Client: The target is a DNA alkylation repair protein from Bacteroidota, possibly just one domain of it: MEAKHLICEALKDSGNLVHRIQMEQYLRNQFAFLGVMSTRRKEILRQLKKRYLDTLNPQQKRKLVASLWAEEHREYQLFALDWMKKWNAQDYLETDIEFFEGLILQKPWWDTVDIFAPNLVGKYAKRFPKKMRAVLKRWENHRSYWLRRSCLIFQLRYRRETDLELLQHFVHSLAQEKEFFIQKAIGWSLREVSKWNPVWVQHVVLQEQLEGLARREALKYVQ

My starting minibinder is: MDEKFRRLNKLFKRLAELMDKIIEEARKSGGNSPEVVKLDEEIDEVMDEIERLYNELVDEDDR

Co-folded model of the target and the binder:
């Protein structure tokens, strides 16, 4: 596959030992890195996209993403995410949410999930709202806290289009979880709303009796 | 330059240690505990210092 070969070659050629060590330490040595900074990774995407990626049909695109996701080094997953962020939501397939779910659950950590959920899941939810509502009911109770976290953060980029009732539902449903990444996601999602609707956030913190991490984070910019 | 990279590596290692601690403590005592909040404050301080040193390295590189 010519496109995959070109991506692999460009990423390997751009690796840096010092950056590799820093990136691996930052993610608690869970993932191997080549040491490619995000600016260089995005430049490689710009260089390859029109000639080698835009020419792929929908099935070929998803096959290539899956192949990149299977690669050992983290930059391959991050490159795939940078690329998928450029996909038009009108070209999304209704079945793409199952594909996204599979990728989220494969090698999950905050570096990929926090890009995936607000950018890709968020666009999907606007394109297929009825399907996504059914999916969110399942994710809310899923054994993976990365899918539960995604319920909280998929609306992060919606600003005033955020469905506040839906967000509060997930805050209520997940408020008692002891998982650090859930408590921080509660706080983070509320903090983003507080940038334009701080009064509502203050009410939610009181109504849901949020304390500790979630409260601290939600009210970070609220006086 | 080499000293700033060494400091960054130590800060990344410290951040990883704090993340392990806060994840474990949250599972034991919940997100409400004073211990978890104190760890979160410490994480914020480390993240701020990482950002400050990173910005200094970018400036020194004069790009």
């Amino acid at each position: 596959m010519e496109a995959k070969h070109l991506i692999c070659e460009a990423l390997k050629d751009s690796g840096n030992l010092v950056h590799r060590i820093q990136m691996e330490q930052y993610l608690r040595n869970q993932f191997a890195f080549l040491g490619v900074m995000s600016t260089r990774r995005k430049e490689i995407l710009r260089q390859l996209k029109k000639r080698y990626l835009d020419t792929l049909n929908p099935q070929q695109k998803r096959k290539l993403v899956a192949s990149l996701w299977a690669e050992e080094h983290r930059e391959y997953q991050l490159f795939a995410l940078d690329w998928m962020k450029k996909w038009n939501a009108q070209d999304y397939l209704e079945t793409d949410i199952e594909f996204f779910e599979g990728l989220i659950l494969q090698k999950p950590w905050w570096d990929t999930v926090d890009i995936f959920a607000p950018n890709l899941v968020g666009k999907y939810a606007k394109r297929f709202p009825k399907k996504m509502r059914a999916v969110l009911k399942r994710w809310e109770n899923h054994r993976s806290y990365w899918l539960r976290r995604s319920c909280l953060i998929f609306q992060l980029r919606y600003r005033r289009e955020t469905d506040l009732e839906l967000l509060q539902h997930f805050v209520h449903s997940l408020a008692q979880e002891k998982e650090f990444f859930i408590q921080k996601a509660i706080g983070w999602s509320l903090r983003e709303v507080s940038k334009w609707n701080p009064v509502w956030v203050q009410h939610v913190v009181l109504q849901e009796q949020l304390e500790g991490l979630a409260r601290r984070e939600a009210l970070k910019y609220v006086q | 330059m080499d000293e700033k990279f060494r400091r960054l590596n130590k800060l990344f290692k410290r951040l990883a240690e704090l993340m392990d601690k806060i994840i474990e403590e949250a599972r034991k005592s919940g997100g409400n505990s004073p211990e978890v909040v104190k760890l979160d404050e410490e994480i914020d301080e480390v993240m701020d210092e990482i950002e400050r040193l990173y910005n200094e390295l970018v400036d020194e590189d004069d790009r």

How does it sit?

Consultant: All structures and binding effects here are computed, not measured. The binder's first helix lays hydrophobic side chains against target Y26, F180 and F181, with salt bridges to R28 and E179. Its loop meets target E211 and L213, and its second helix offers aspartates to target K184, R216 and K220.

Client: For the first trial, what's N9Q likely to do to binding?

Consultant: Likely nothing. Binder N9, in the first helix, grazes target Q22 and Q25. The longer glutamine rests against Q22 without apparent benefit, so the starting design remains the current lead.

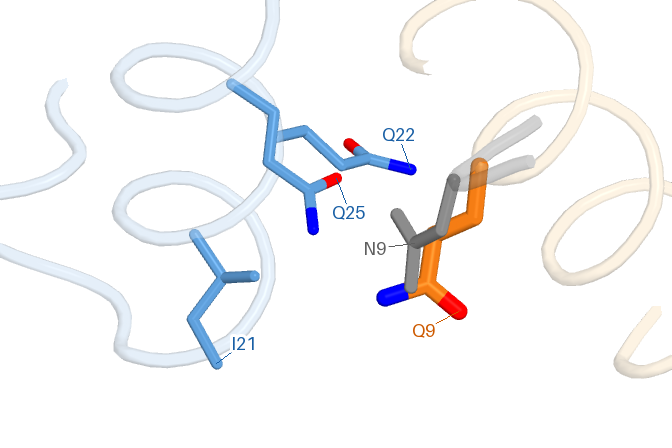
N9Q near target I21, Q22 and Q25, with the old side chain gray, the new one orange and target residues blue. Here and below, any dashes link polar atoms that lie close in one sampled model; the text goes by what most predictions agree on, which may be fewer bonds.

Client: Would A26G be considered an affinity-maturing change?

Consultant: No, predicted affinity erodes. Binder A26 touches target F180, and with glycine there is no reliable pose. Losing the methyl group may cost both that contact and helix stability.

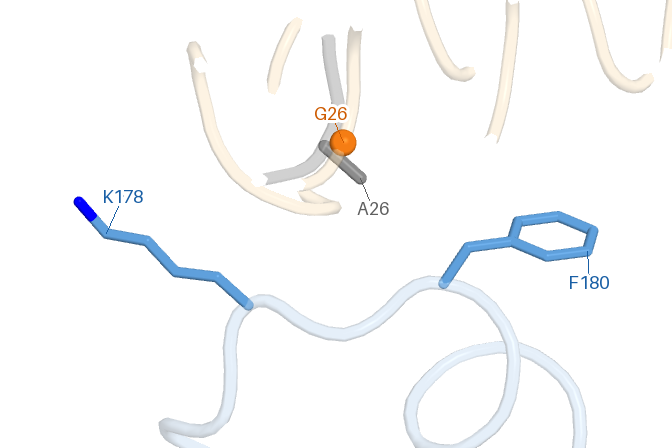
A26G beside target K178 and F180.

Client: Does D20W hurt or help binding?

Consultant: Neither, by prediction. The first helix trades its salt bridge with target R28 for tryptophan packing against L27, R28 and W109. Binder A16 gains target Y26, but binder F12 and M19 lose contacts, so the changes may cancel.

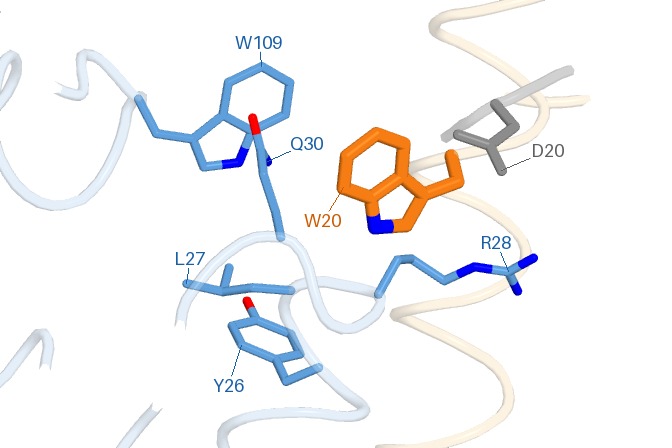
D20W among target Y26, L27, R28, Q30 and W109.

Client: I'm thinking about D40P. Worth it?

Consultant: Probably not; binding is predicted to fall sharply, with no dependable pose. Binder D40 pairs with target K184 and R216 and lies against L213. Proline removes the charge and probably distorts the second helix too.

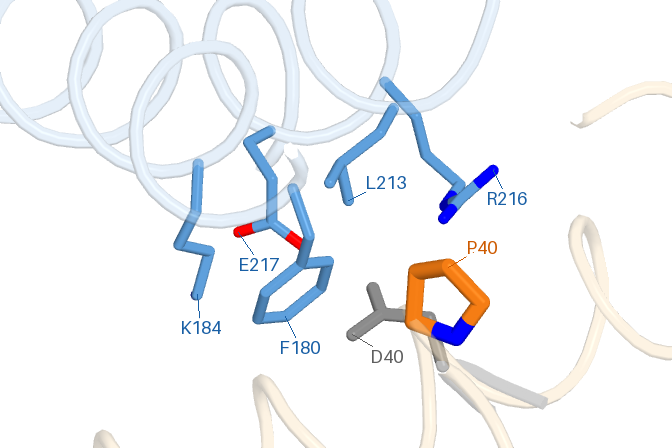
D40P with target F180, K184, L213, R216 and E217.

Client: What's N9S likely to do?

Consultant: Likely nothing. Serine, like asparagine, only brushes target Q22 and Q25. Binder position 9 seems indifferent among these polar side chains.

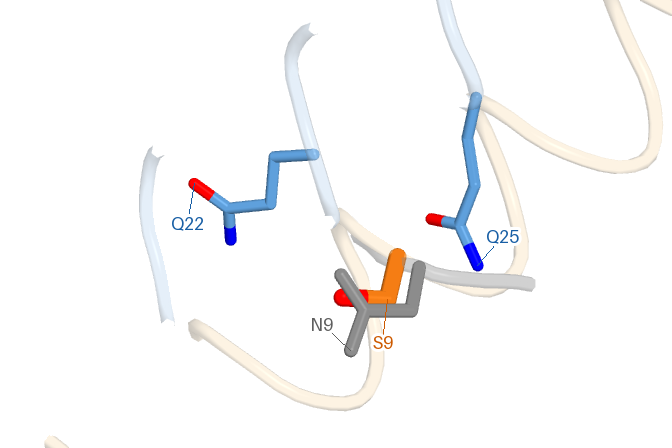
N9S near target Q22 and Q25.

Client: Would R27Q mature affinity?

Consultant: No, computed affinity drops. Binder R27, at the end of the first helix, forms a salt bridge with target E179. Neutral glutamine yields no trustworthy pose, suggesting that the charge pairing helps anchor this end.

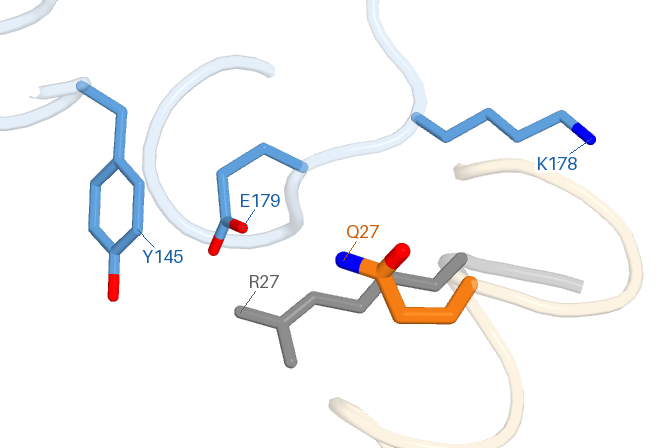
R27Q beside target Y145, K178 and E179.

Client: Say whether I23V hurts or helps.

Consultant: It is predicted to hurt. Binder I23 sits against target F180 and F181, and with valine the pose becomes uncertain. One carbon fewer may leave that aromatic patch poorly filled.

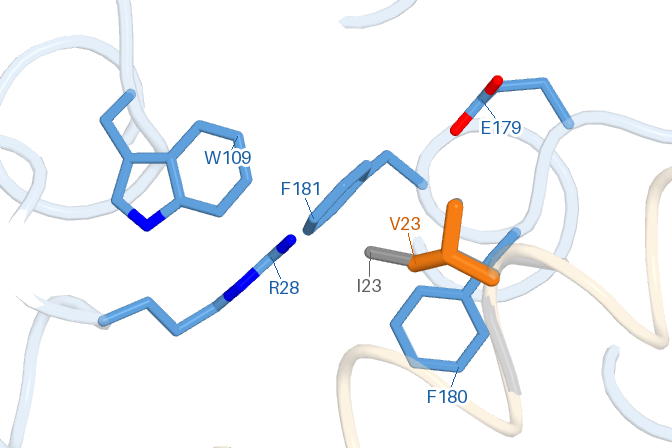
I23V among target R28, W109, E179, F180 and F181.

Client: Is F12L worth making?

Consultant: Probably, yes. A large gain in binding is predicted, and this becomes the current lead. Leucine meets target Q22 and Y26 just as phenylalanine does, so the contacts don't explain it. Perhaps the smaller side chain lets the first helix settle more comfortably.

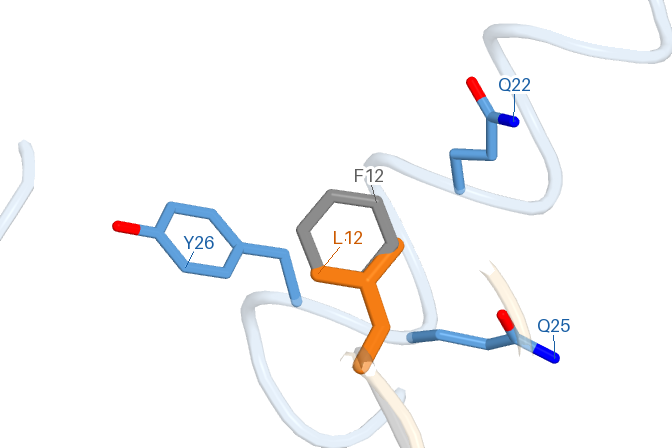
F12L against target Q22, Q25 and Y26.

Client: With F12L in place, what's N32K likely to do to binding?

Consultant: Likely diminish it. Binder N32, in the loop, hydrogen-bonds to target E211. Lysine still touches E211 but bonds to target Q176 instead. Despite added contacts on both binder helices, the short amide appears to suit this spot better.

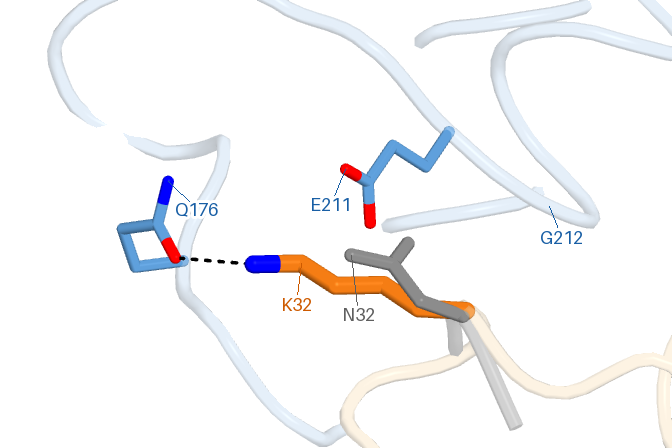
N32K near target Q176, E211 and G212.

Client: Would M19Y count as affinity-maturing?

Consultant: No, modelled affinity erodes badly. Binder M19 reaches both target F180 and F181, whereas tyrosine reaches only F180. A rigid ring presumably cannot follow the surface as flexible methionine does. Binder D44 also ends up near the like-charged target E217.

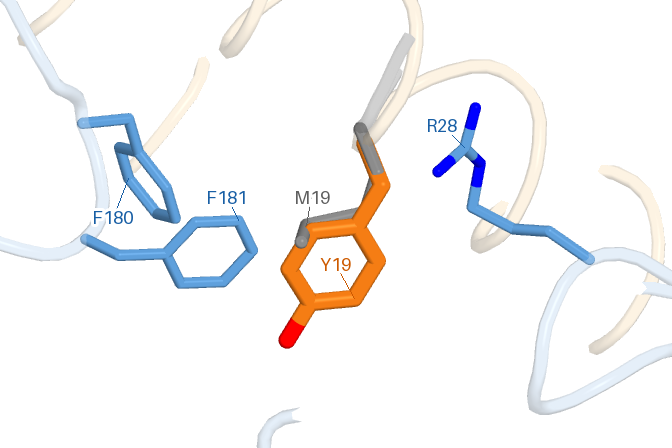
M19Y beside target R28, F180 and F181.

Client: Does I23L hurt or help?

Consultant: It hurts, in the prediction. In the current lead, binder I23 touches target W109, F180 and F181. Leucine misses W109, while binder M19 loses F180 and binder R27 loses its bridge to E179. Taken with valine, this suggests that isoleucine's shape matters as well as its size.

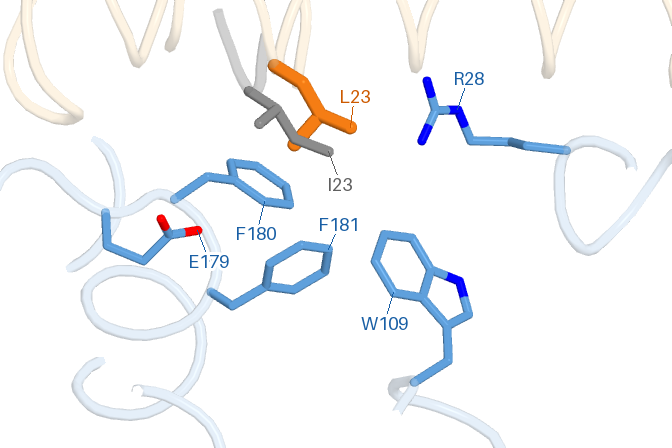
I23L among target R28, W109, E179, F180 and F181.

Client: I'm considering E41D. Worth it?

Consultant: Probably not; a steep fall in binding is expected. Binder E41, in the second helix, lies against target R216. Aspartate forms a salt bridge with it, but binder D40 and D44 lose theirs, and D44 also loses target K220. The shorter acid seems to gain its pairing at its neighbors' expense.

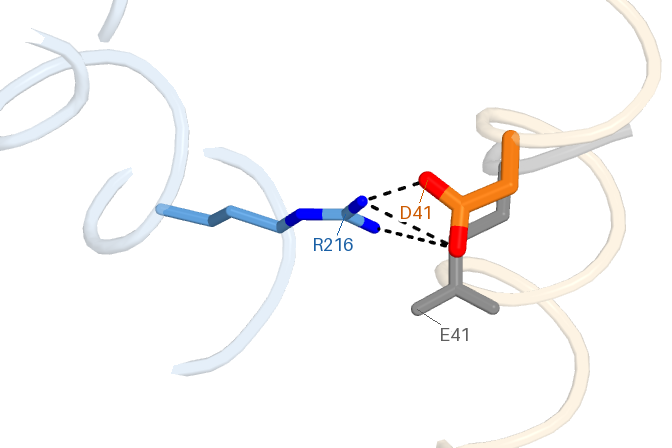
E41D beside target R216.

Client: What's Y54W likely to do to binding?

Consultant: Likely enhance it, so it joins F12L in the current lead. Binder Y54, late in the second helix, only skims target M37. Tryptophan nestles against target Q22, M23 and Y26 and hydrogen-bonds to Q22. That broader contact plausibly outweighs losses elsewhere, including binder I23's contact with target F180.

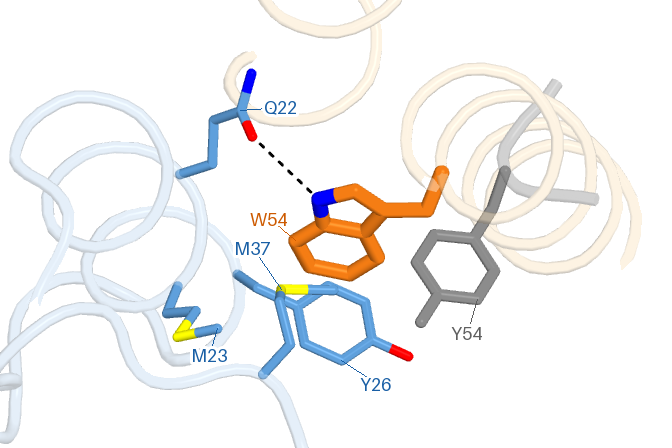
Y54W with target Q22, M23, Y26 and M37.

Client: On that design, would L8Q mature affinity?

Consultant: No, predicted affinity falls steeply. Binder L8, early in the first helix, rests on target Q22. Glutamine hydrogen-bonds to it instead, but binder M19 loses target R28 and binder R27 loses a backbone bond to target K178. A polar bond seems a poor substitute for leucine's packing.

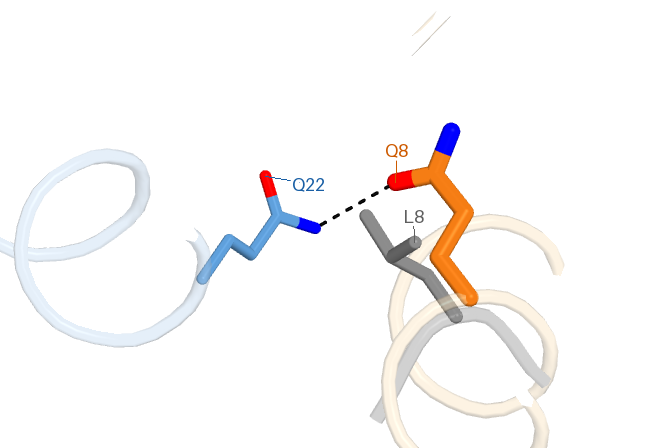
L8Q beside target Q22.

Client: Say whether A16N hurts or helps.

Consultant: Neither, as modelled. Binder A16, midway along the first helix, hardly reaches target Q25 and R28. Asparagine bonds to the Q25 backbone and leans on R28, perhaps only repaying the cost of shedding water. Alanine stays.

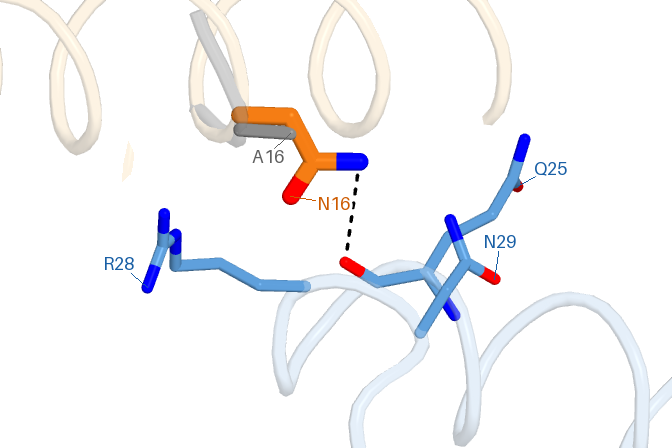
A16N near target Q25, R28 and N29.

Client: What about D61E, is it worth it?

Consultant: Not for binding; no change is expected. Binder D61, at the tail of the second helix, just grazes target H19. Glutamate reaches far enough for a hydrogen bond, but such a peripheral bond probably adds little.

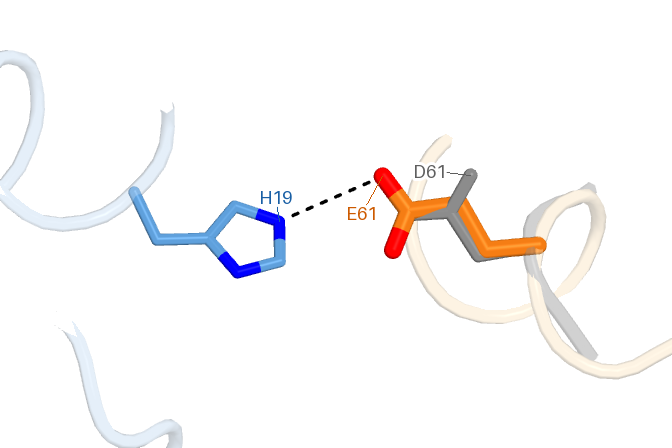
D61E beside target H19.

Client: What's L8V likely to do to binding?

Consultant: Likely diminish it. Valine still touches target Q22, and binder F5 and N9 gain contacts there. Farther along, binder M19, I23 and R27 lose contacts with target F180, F181 and K178, respectively. The shorter side chain may shift how the helix sits.

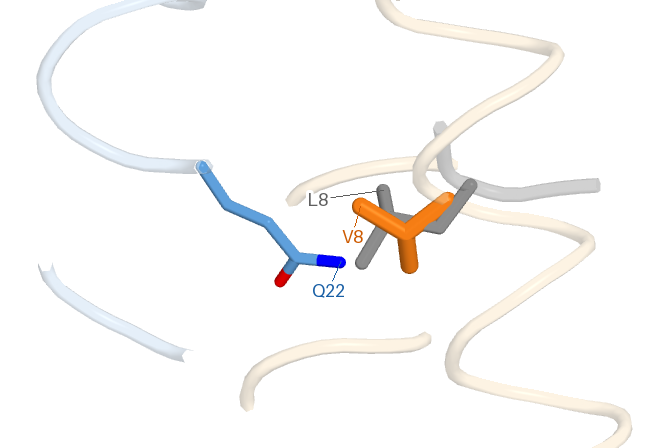
L8V beside target Q22.

Client: Would E41D mature affinity with Y54W present?

Consultant: No, computed affinity erodes again. Here both glutamate and aspartate form a salt bridge with target R216, but only glutamate also packs along it. Binder M19 loses target F180 and F181 as well. The longer acid seems the better fit in both backgrounds.

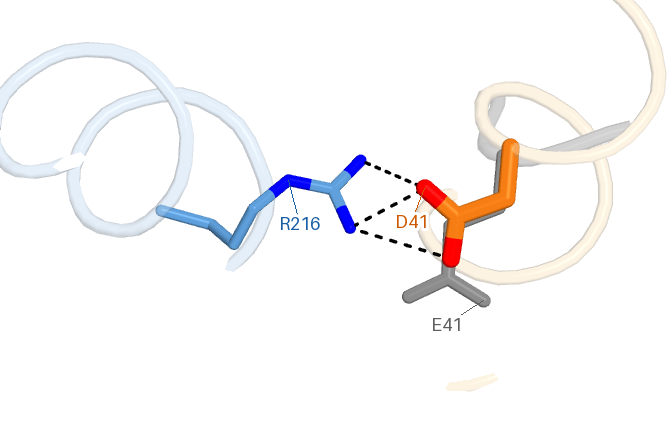
E41D and target R216 in the design carrying Y54W.

Client: Which design comes out best overall?

Consultant: The one with the replacements F12L+Y54W, which has a confidently modelled interface and is predicted to bind far better than the start: MDEKFRRLNKLLKRLAELMDKIIEEARKSGGNSPEVVKLDEEIDEVMDEIERLWNELVDEDDR

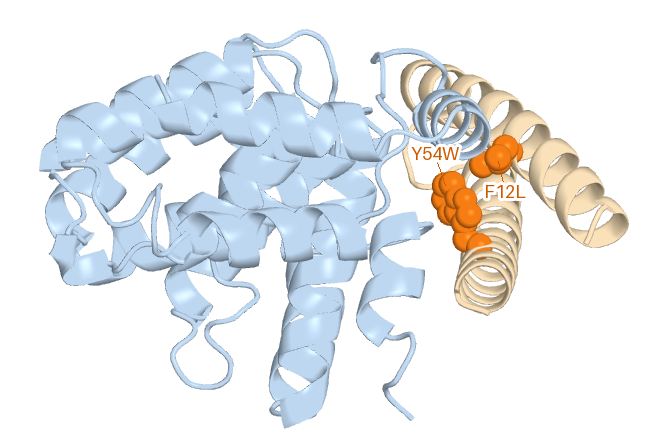
The whole final complex, with the target pale blue, the binder pale orange and side chains that differ from the start as orange spheres.

Client: So what does this target want from a binder?

Consultant: Around target Q22 and Y26, the predictions favor leucine at binder positions 8 and 12, and tryptophan at 54, which supplies both packing and a hydrogen bond. Against target F180 and F181, they favor closely fitted nonpolar side chains: binder M19, I23 and A26.

Among polar contacts, they favor binder R27 opposite target E179, binder N32 opposite target E211, and binder E41 along target R216. Binder D40 pairs with target K184 and R216, though proline alone cannot show how much its charge matters. Binder positions 9, 16, 20 and 61 tolerate the replacements tried without predicted gain.

The predictions argue against glycine or proline at the helical contacts tested, tyrosine at binder position 19, glutamine at 8 or 27, and lysine at 32. They also disfavor swaps that look conservative: valine at 8, valine or leucine at 23, and aspartate at 41. A new hydrogen bond or salt bridge is no guarantee of better predicted binding, especially when established contacts are lost along with it.